The starting design was a 93-residue minibinder that lay with its second helix and its third strand against a clan AA aspartic protease from Thermoproteota. All structures and changes in binding described here were predicted, not measured.

Target sequence: MGHVYAPVKLYHGEKSLEVKALVDTGATTLVLPRSVAEELGLRVLGKMDVELADGTVKKVDYSIVEVELSGRRAPVLVAIVERGEVCVGVEALERLGLAVDPATGSIYSTRRFVTRL

Starting binder sequence: GLELVVDIYYGGRIRRFRISIADGFRNIDSQDKTYLMVVIALDILDSYADEFGADNLSFEYESIDPDEVDVYFYDENDDETLEMNIRLEEEEQ

The two are predicted to dock like this:
Amino acid sequence: MGHVYAPVKLYHGEKSLEVKALVDTGATTLVLPRSVAEELGLRVLGKMDVELADGTVKKVDYSIVEVELSGRRAPVLVAIVERGEVCVGVEALERLGLAVDPATGSIYSTRRFVTRL
Amino acid sequence: GLELVVDIYYGGRIRRFRISIADGFRNIDSQDKTYLMVVIALDILDSYADEFGADNLSFEYESIDPDEVDVYFYDENDDETLEMNIRLEEEEQ
């Protein structure tokens, strides 16, 4: 599978950040490097187990953030890692009603999604 | 200990879940508590989708106070189909 990247916007409190995120269906959660989490002012809420794409499990700090992708926005849990790029995993895609076609790298809607304000 | 009490109103029915949580939840900032409670609501909806008939629902939420949130779910016609109240309570012994 080739690498799929998408622009995502992250929100916490009055802070927001737009990043180019790796869309990785082998990951379960949204993953942020600690520098990004600190820029958004995220607070560590505890530890969680994260299964990586190669099947290994490690304990990482977690927090919570609102994620926006393709104009769809919802709160999700985030795993905080020390280094790396922002990754959008399956949980974040499913919260937004989105999926990725692994053959083409296209992101598409799996259901209607309406963000009410 | 602490628990989150989740009341779900659907089809004229009420279902309640009680979720034990760590005492540290009390000290989480109110915004992060709201986000966590909303994530829990979404997880419950996904887990029990067949029972609730909950497919293709949009949602909105309202924080009532730092320890309580309402979440409202709508179908594709903008009709409300289900709502949840989530609140923090002390566990009963």

The binder's helix covered a largely hydrophobic patch formed by target Leu45, Ile64 and Pro75, and acidic binder residues paired with target Arg43 and Arg95 on either side. The strand lay beside the target's C-terminal tail, Arg111 to Leu117. Each new design was made from, and compared with, the best one so far, called the parent sequence. All substitutions were in the binder.

The first design carried D78I, replacing a loop aspartate that formed a salt bridge with target Arg116. Once this substitution was made, the binder was predicted to grip the target far more tightly. Ile78 made no lasting contact, but binder Gly53, Asp55 and Leu57 gained backbone hydrogen bonds to target Arg111 and Arg112. The benefit seemed indirect: releasing Arg116 may have let the tail settle along the binder's strand. D78I entered the parent sequence.

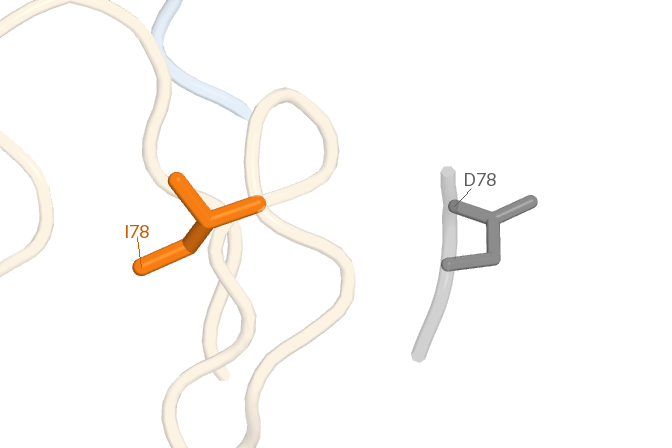
D78I, with the old binder laid onto the new pose, the old side chain gray and the new one orange; target residues, blue elsewhere, are too distant to be drawn. Throughout, dashed lines are the polar contacts of just the one model drawn; a bond that most other predictions lack is treated as absent in the text.

The next design combined D29E, L42E and D43W. Binder Asp29 had paired with target Arg43, while Leu42 rested against target Arg95 and Asp43 formed a salt bridge with it. For this variant, the predicted affinity declined sharply, and no reliable binding arrangement emerged. Charging a hydrophobic helix position while removing the neighboring salt bridge was a plausible cause.

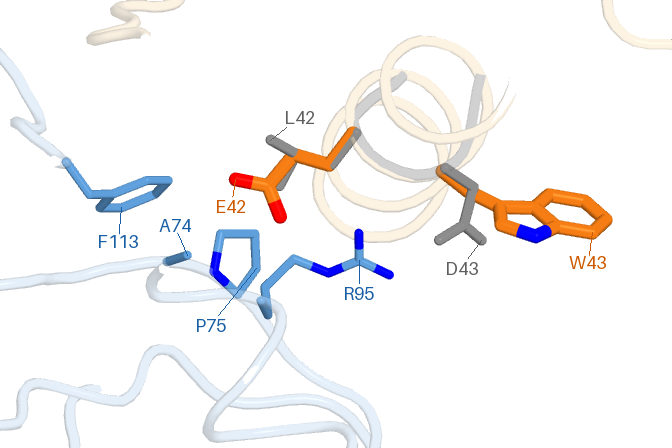
D43W and L42E laid onto the earlier pose, near target Pro75 and Arg95.

Y35L, E62R and E92P followed. Binder Tyr35 had lain against target Ile64, Glu66 and Pro75 and hydrogen-bonded to Glu66; the other two positions had no lasting contact. With these adopted, the target was expected to be held more tightly. Leu35 kept the same packing partners without the hydrogen bond, and binder Leu42 reached target Pro75. A smaller side chain may have seated the helix better, although its effect was not isolated. All three substitutions were carried forward.

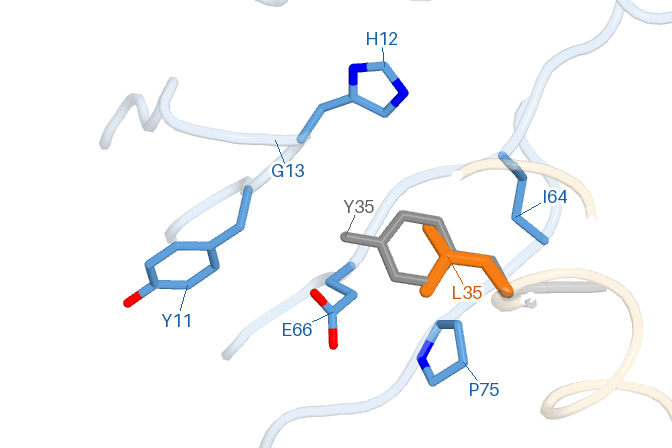
Y35L beside target Ile64, Glu66 and Pro75.

Another design joined G53W, L57F and E76K. Binder Gly53 and Leu57 had made backbone hydrogen bonds to the target's tail, Leu57 also lying against target Arg111 and Phe113, and Glu76 had paired with target Arg112. Swapping in the three gave a weaker predicted binder. Trp53 and Lys76 had no stable partner, and Phe57 only grazed Arg112. Added bulk and a reversed charge probably disturbed the fit along the tail.

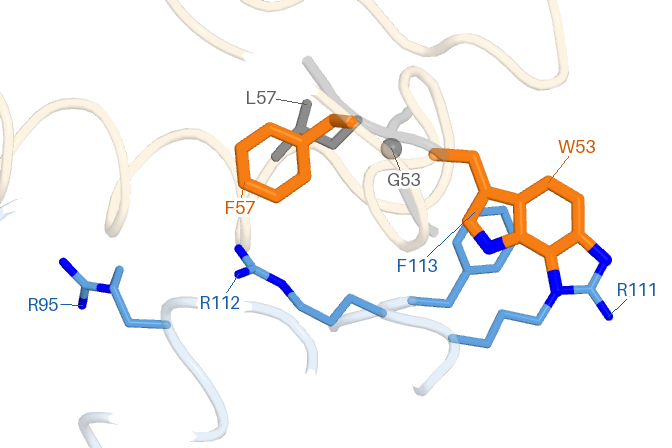
L57F and G53W near target Arg111, Arg112 and Phe113.

Q31K, L57I and F59V were then combined. Binder Gln31 had only brushed target His12 and Gly13, whereas Leu57 and Phe59 paired with the tail's backbone, with Phe59 nestled against target Ala74, Phe113 and Thr115. Relative to the parent sequence, computed binding was much weaker. Lys31 and Ile57 made only glancing contacts, and Val59 kept just a backbone bond to target Val114. Valine was probably too small to replace the ring.

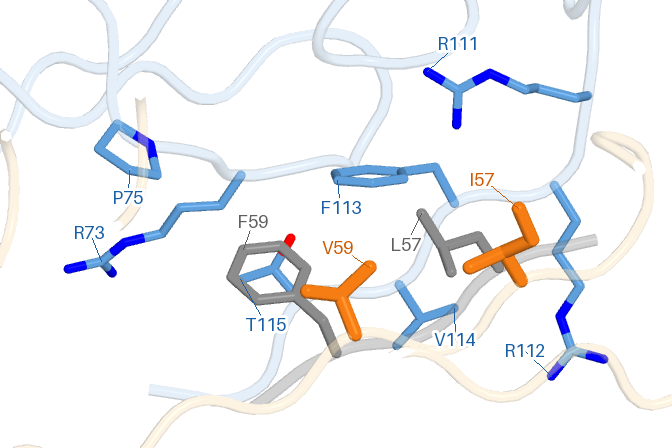
F59V and L57I beside target Pro75 and Arg111 to Thr115.

The next substitutions were D29E, Q31E and N56G. Binder Asp29 had formed a salt bridge with target Arg43, while Gln31 and Asn56 touched the target only lightly. Once they were made, the modelled grip tightened. Glu31 took over the salt bridge, with Glu29 still against Arg43. Binder Leu57 now paired with the backbone of target Phe113 and Thr115, and Leu42 reached target Val114. Both the added negative charge and a more flexible loop at Gly56 may have helped. All three joined the parent sequence.

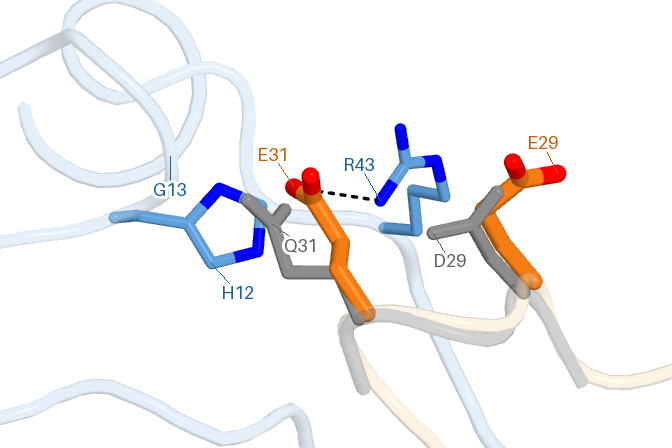
Q31E and D29E near target His12, Gly13 and Arg43.

L42M, D46E and S58D came next. Binder Leu42 had contacted target Pro75, Arg95 and Val114, Asp46 had grazed Arg95, and Ser58 had rested on target Leu117. For this variant, the predicted affinity declined. Glu46 gained a salt bridge to Arg95, but Met42 kept only Arg95, Asp58 had no lasting partner, and the binder shifted. The new ion pair apparently could not offset the loss of Leu57's backbone bonds to the tail.

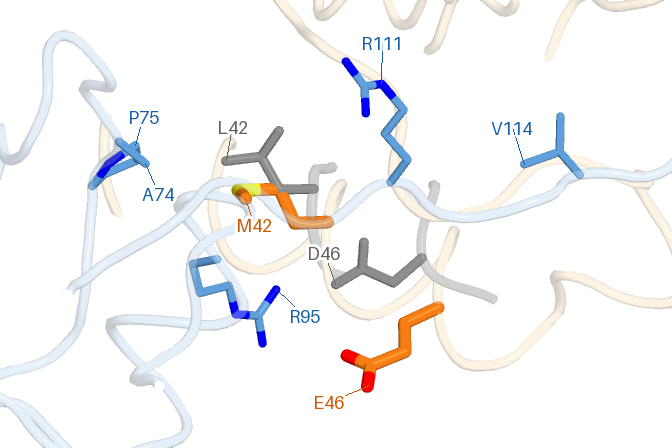
L42M and D46E near target Pro75, Arg95 and Val114.

S58D was then made alone, replacing the serine beside target Leu117. With it adopted, the target was expected to be held more weakly. Asp58 met target Phe113 and the backbone of Val114, the binder shifted, and its Leu42 lost target Pro75 and Val114. Aspartate, which is poorly suited to strands, may have upset the alignment with the tail, and could have accounted for the previous decline.

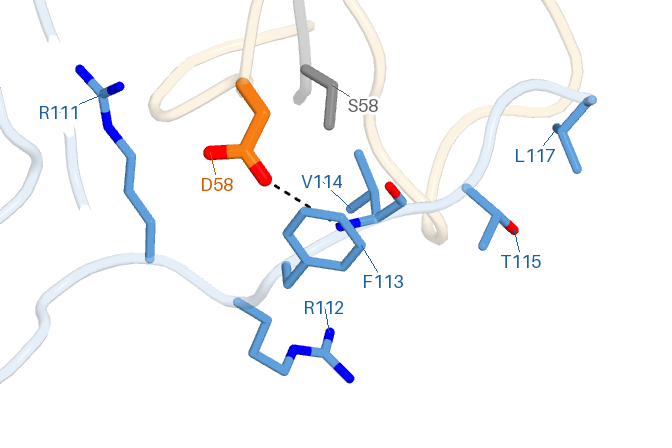
S58D beside target Phe113, Val114 and Leu117.

The following design carried E31N, F52I and D55W. Binder Glu31 had paired with target Arg43, Phe52 had no lasting contact, and Asp55 had brushed target Arg112. Swapping these in left a weaker predicted binder. Asn31 and Ile52 had no stable partners, and Trp55 only skimmed target Arg111. Binder Glu29 took up the bridge to Arg43, so the lost contacts of Leu42 and Leu57 may have mattered as much as the lost charge.

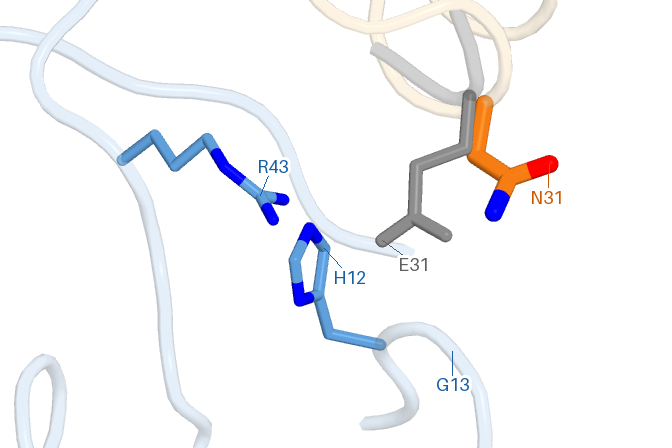
E31N near target His12, Gly13 and Arg43.

D32M, L42R and E60L were tried together. Binder Asp32 had bonded to target His12 and Arg43 while lying against Leu45 and Ile64; Leu42 sat among target Pro75, Arg95 and Val114, and Glu60 grazed target Leu117. Compared with the parent sequence, computed binding fell steeply, with no dependable docked structure. Methionine could not reproduce the aspartate's polar bonds, and Arg42 may have been repelled by Arg95.

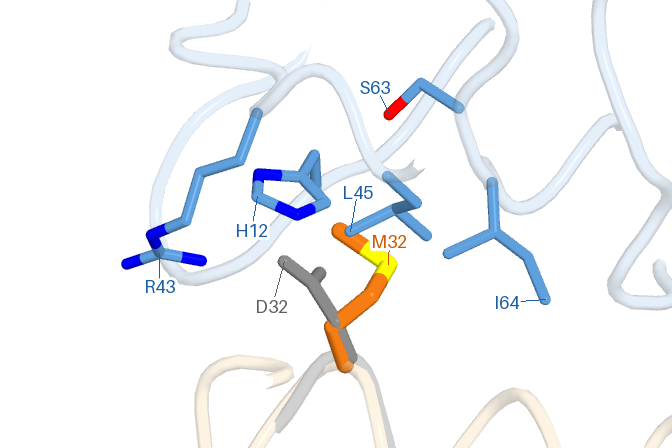
D32M laid onto the earlier pose, among target His12, Arg43, Leu45 and Ile64.

L35Y, D43E and F59N followed. Binder Leu35 had covered target Ile64, Glu66 and Pro75, and Asp43 had paired with target Arg95. Phe59 had contacted target Ala74 and Val114 to Arg116 while pairing with the tail's backbone. Once these were replaced, the predicted grip was far looser, and the binder could not be placed reliably. Since tyrosine had been accommodated earlier and glutamate kept the charge, the small, polar Asn59 was the likeliest cause.

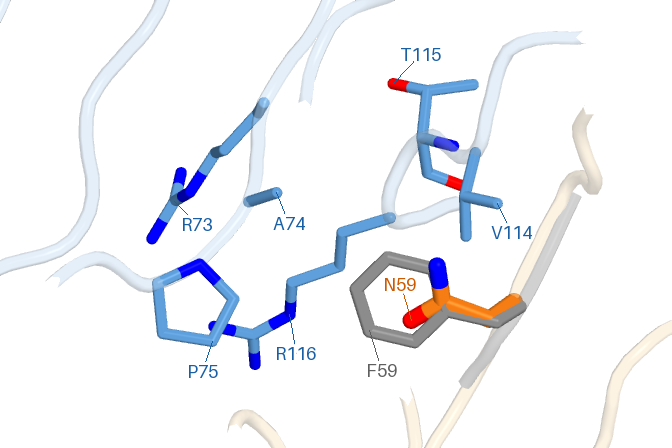
F59N laid onto the earlier pose, near target Ala74, Val114 and Thr115.

Next came E31K, L57K and E60N, altering the binder's salt bridge to target Arg43, the residue paired with target Phe113 and Thr115, and a light contact with target Leu117. For this variant, the predicted affinity dropped greatly. Asn60 reached target Arg116, but Lys31 lay close to Arg43 and Lys57 lost the backbone pairing. Both lysines were probably unwelcome on such an arginine-rich surface.

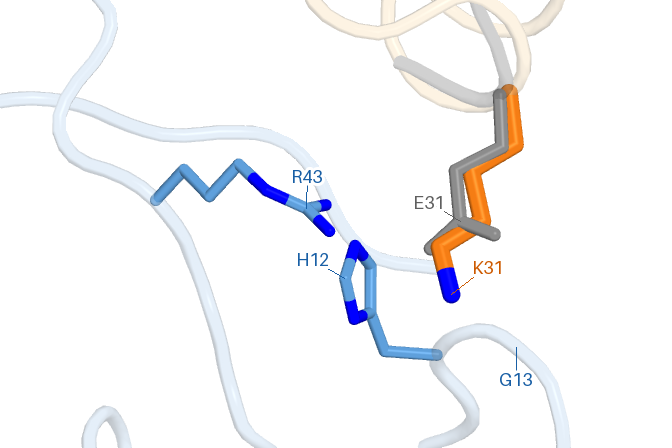
E31K near target Gly13 and Arg43.

D43Q, L45F and Y61Q formed the next design. Binder Asp43 had paired with target Arg95, Leu45 had brushed target Val114, and Tyr61 had lain against target Arg116 and hydrogen-bonded to it. With these adopted, the target was expected to be held far more weakly. Gln43 only grazed target Glu91 and Arg95, and the other two had no lasting contacts. Losing anchors on both the helix and the strand probably explained the large drop.

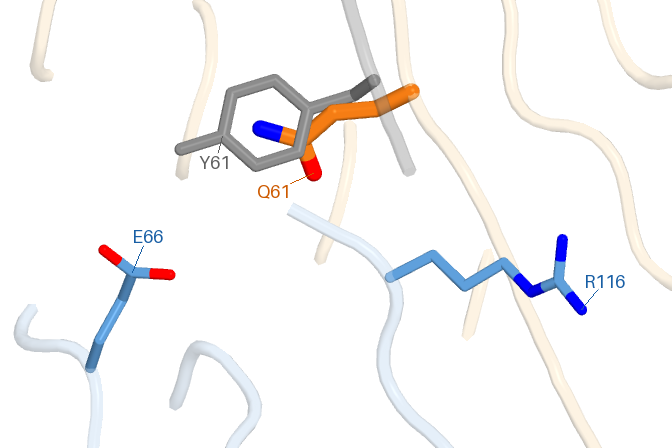
Y61Q near target Glu66 and Arg116.

V38I, L57I and Y74W were all conservative substitutions. Binder Val38 had touched target Pro75, Leu57 had paired with the tail, and Tyr74 had rested against target Leu117. Swapping them in produced a weaker predicted binder. Ile38 kept its contact, but Ile57 lost the backbone bonds and Trp74 had no stable partner. The fit along the tail appeared sensitive to shape as well as hydrophobicity.

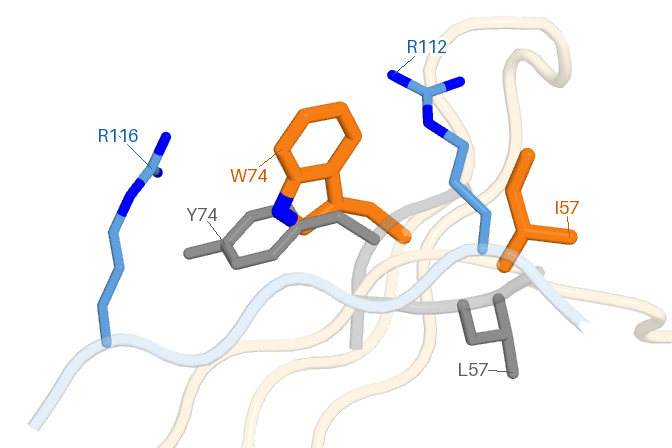
L57I and Y74W, with the old binder laid onto the new pose, near target Arg112 and Arg116.

L42M was then made alone, at the leucine touching target Pro75, Arg95 and Val114. Computed binding was about equal to that of the parent sequence. Met42 met target Ala74, Arg95 and Phe113, and binder Asp55 and Leu57 paired with the backbone of target Arg112. A flexible hydrophobic side chain seemed an adequate replacement, but the parent sequence kept leucine.

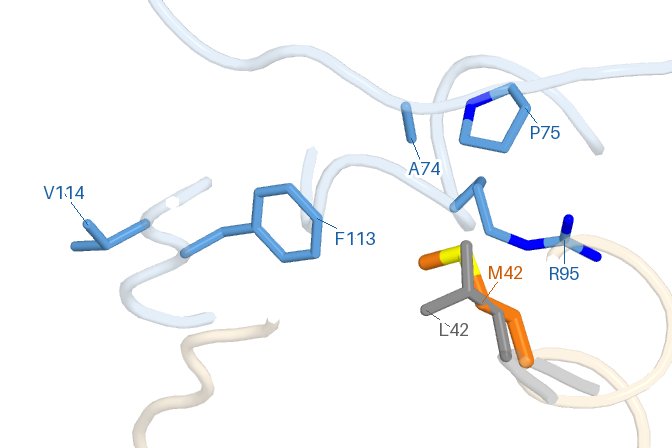
L42M among target Ala74, Pro75, Arg95, Phe113 and Val114.

Another design combined D55Y, S58D and F59H. Binder Asp55 had brushed target Arg112, Ser58 had touched target Leu117, and Phe59 had lain between target Ala74 and the tail. Once these were made, the modelled grip loosened. Tyr55 reached target Val114 and Asp58 paired with target Arg111, but His59 kept only Ala74 and the binder shifted. The new contacts apparently did not compensate for lost backbone pairing.

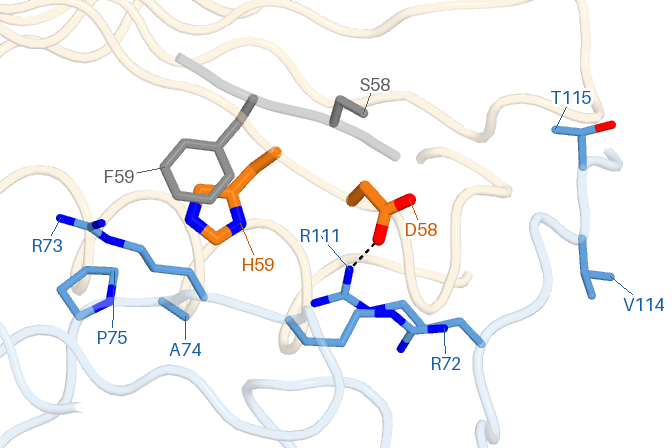
F59H and S58D near target Ala74, Arg111 and Val114.

L57I, S58D and F73L were also combined. Binder Leu57 had paired with the tail, while Ser58 and Phe73 had touched target Leu117 and Val114, respectively. For this variant, the predicted affinity declined. Ile57 lay against target Phe113, but Asp58 and Leu73 had no lasting partners. The binder shifted, as in every design containing S58D, suggesting that this substitution again contributed.

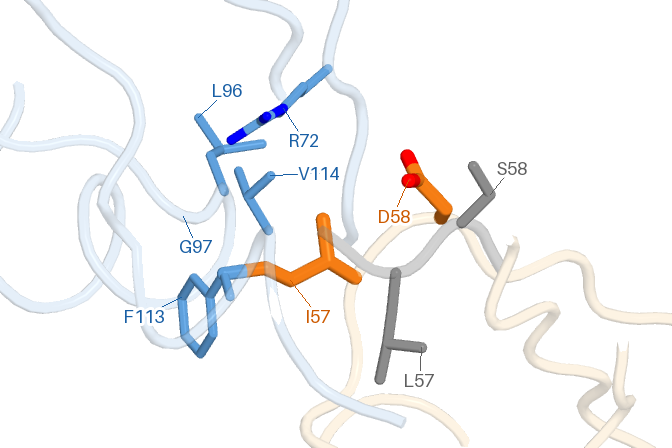
L57I and S58D, with the old binder laid onto the new pose, near target Phe113 and Val114.

F59H was made alone, replacing the ring that contacted target Ala74 and Val114 to Arg116. With it adopted, the target was expected to be held more weakly. His59 retained only Ala74, the binder shifted, and the backbone bonds from positions 57 and 59 to the tail were lost. Together with the valine and asparagine designs, this suggested that the site needed a large, nonpolar ring.

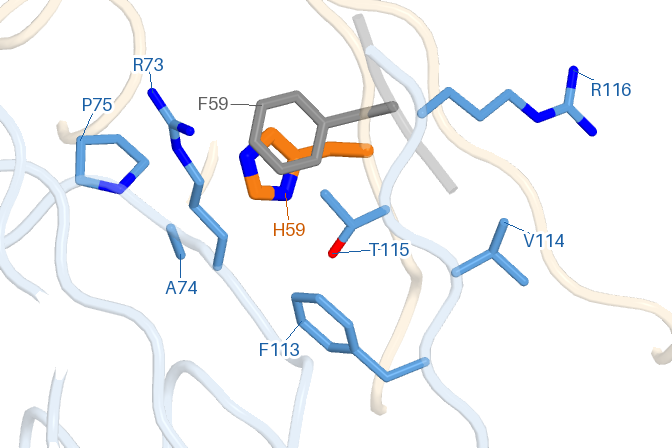
F59H near target Ala74, Val114, Thr115 and Arg116.

The best design overall therefore carried D29E, Q31E, Y35L, N56G, E62R, D78I and E92P, and was predicted to bind far more tightly than the starting design.

Its sequence was: GLELVVDIYYGGRIRRFRISIADGFRNIESEDKTLLMVVIALDILDSYADEFGADGLSFEYRSIDPDEVDVYFYDENIDETLEMNIRLEEEPQ

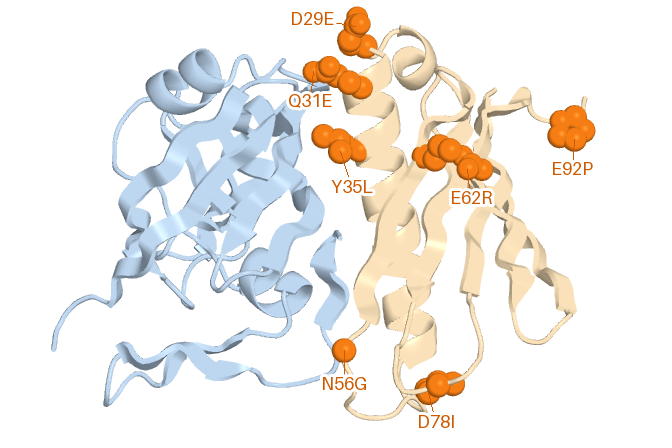
The final complex, with the target pale blue, the binder pale orange and the substituted side chains as orange spheres.

For this target, the predictions favored a helix with aliphatic side chains at binder positions 35, 36, 38, 39 and 42, covering target Leu45, Ile64, Pro75 and Val114, with leucine or methionine at 42. They favored acidic residues on either side: binder Glu31 and Asp32 facing target Arg43, and Asp43 facing target Arg95. They also favored a strand paired with the target's tail, built on binder Leu57, Ser58 and Phe59 and supported by Tyr61, Phe73 and Tyr74. Away from direct contact, isoleucine was preferred to aspartate at binder position 78.

The clearest things to avoid were aspartate at binder position 58 and histidine at 59, each of which weakened predicted binding alone. Designs with a charge at 42, lysine at 31, a small residue at 59, or a replacement for Asp43 or Leu57 also fared poorly, although those substitutions were never isolated. Throughout, an extra salt bridge appeared to be worth less than a well-seated helix and an intact strand pairing.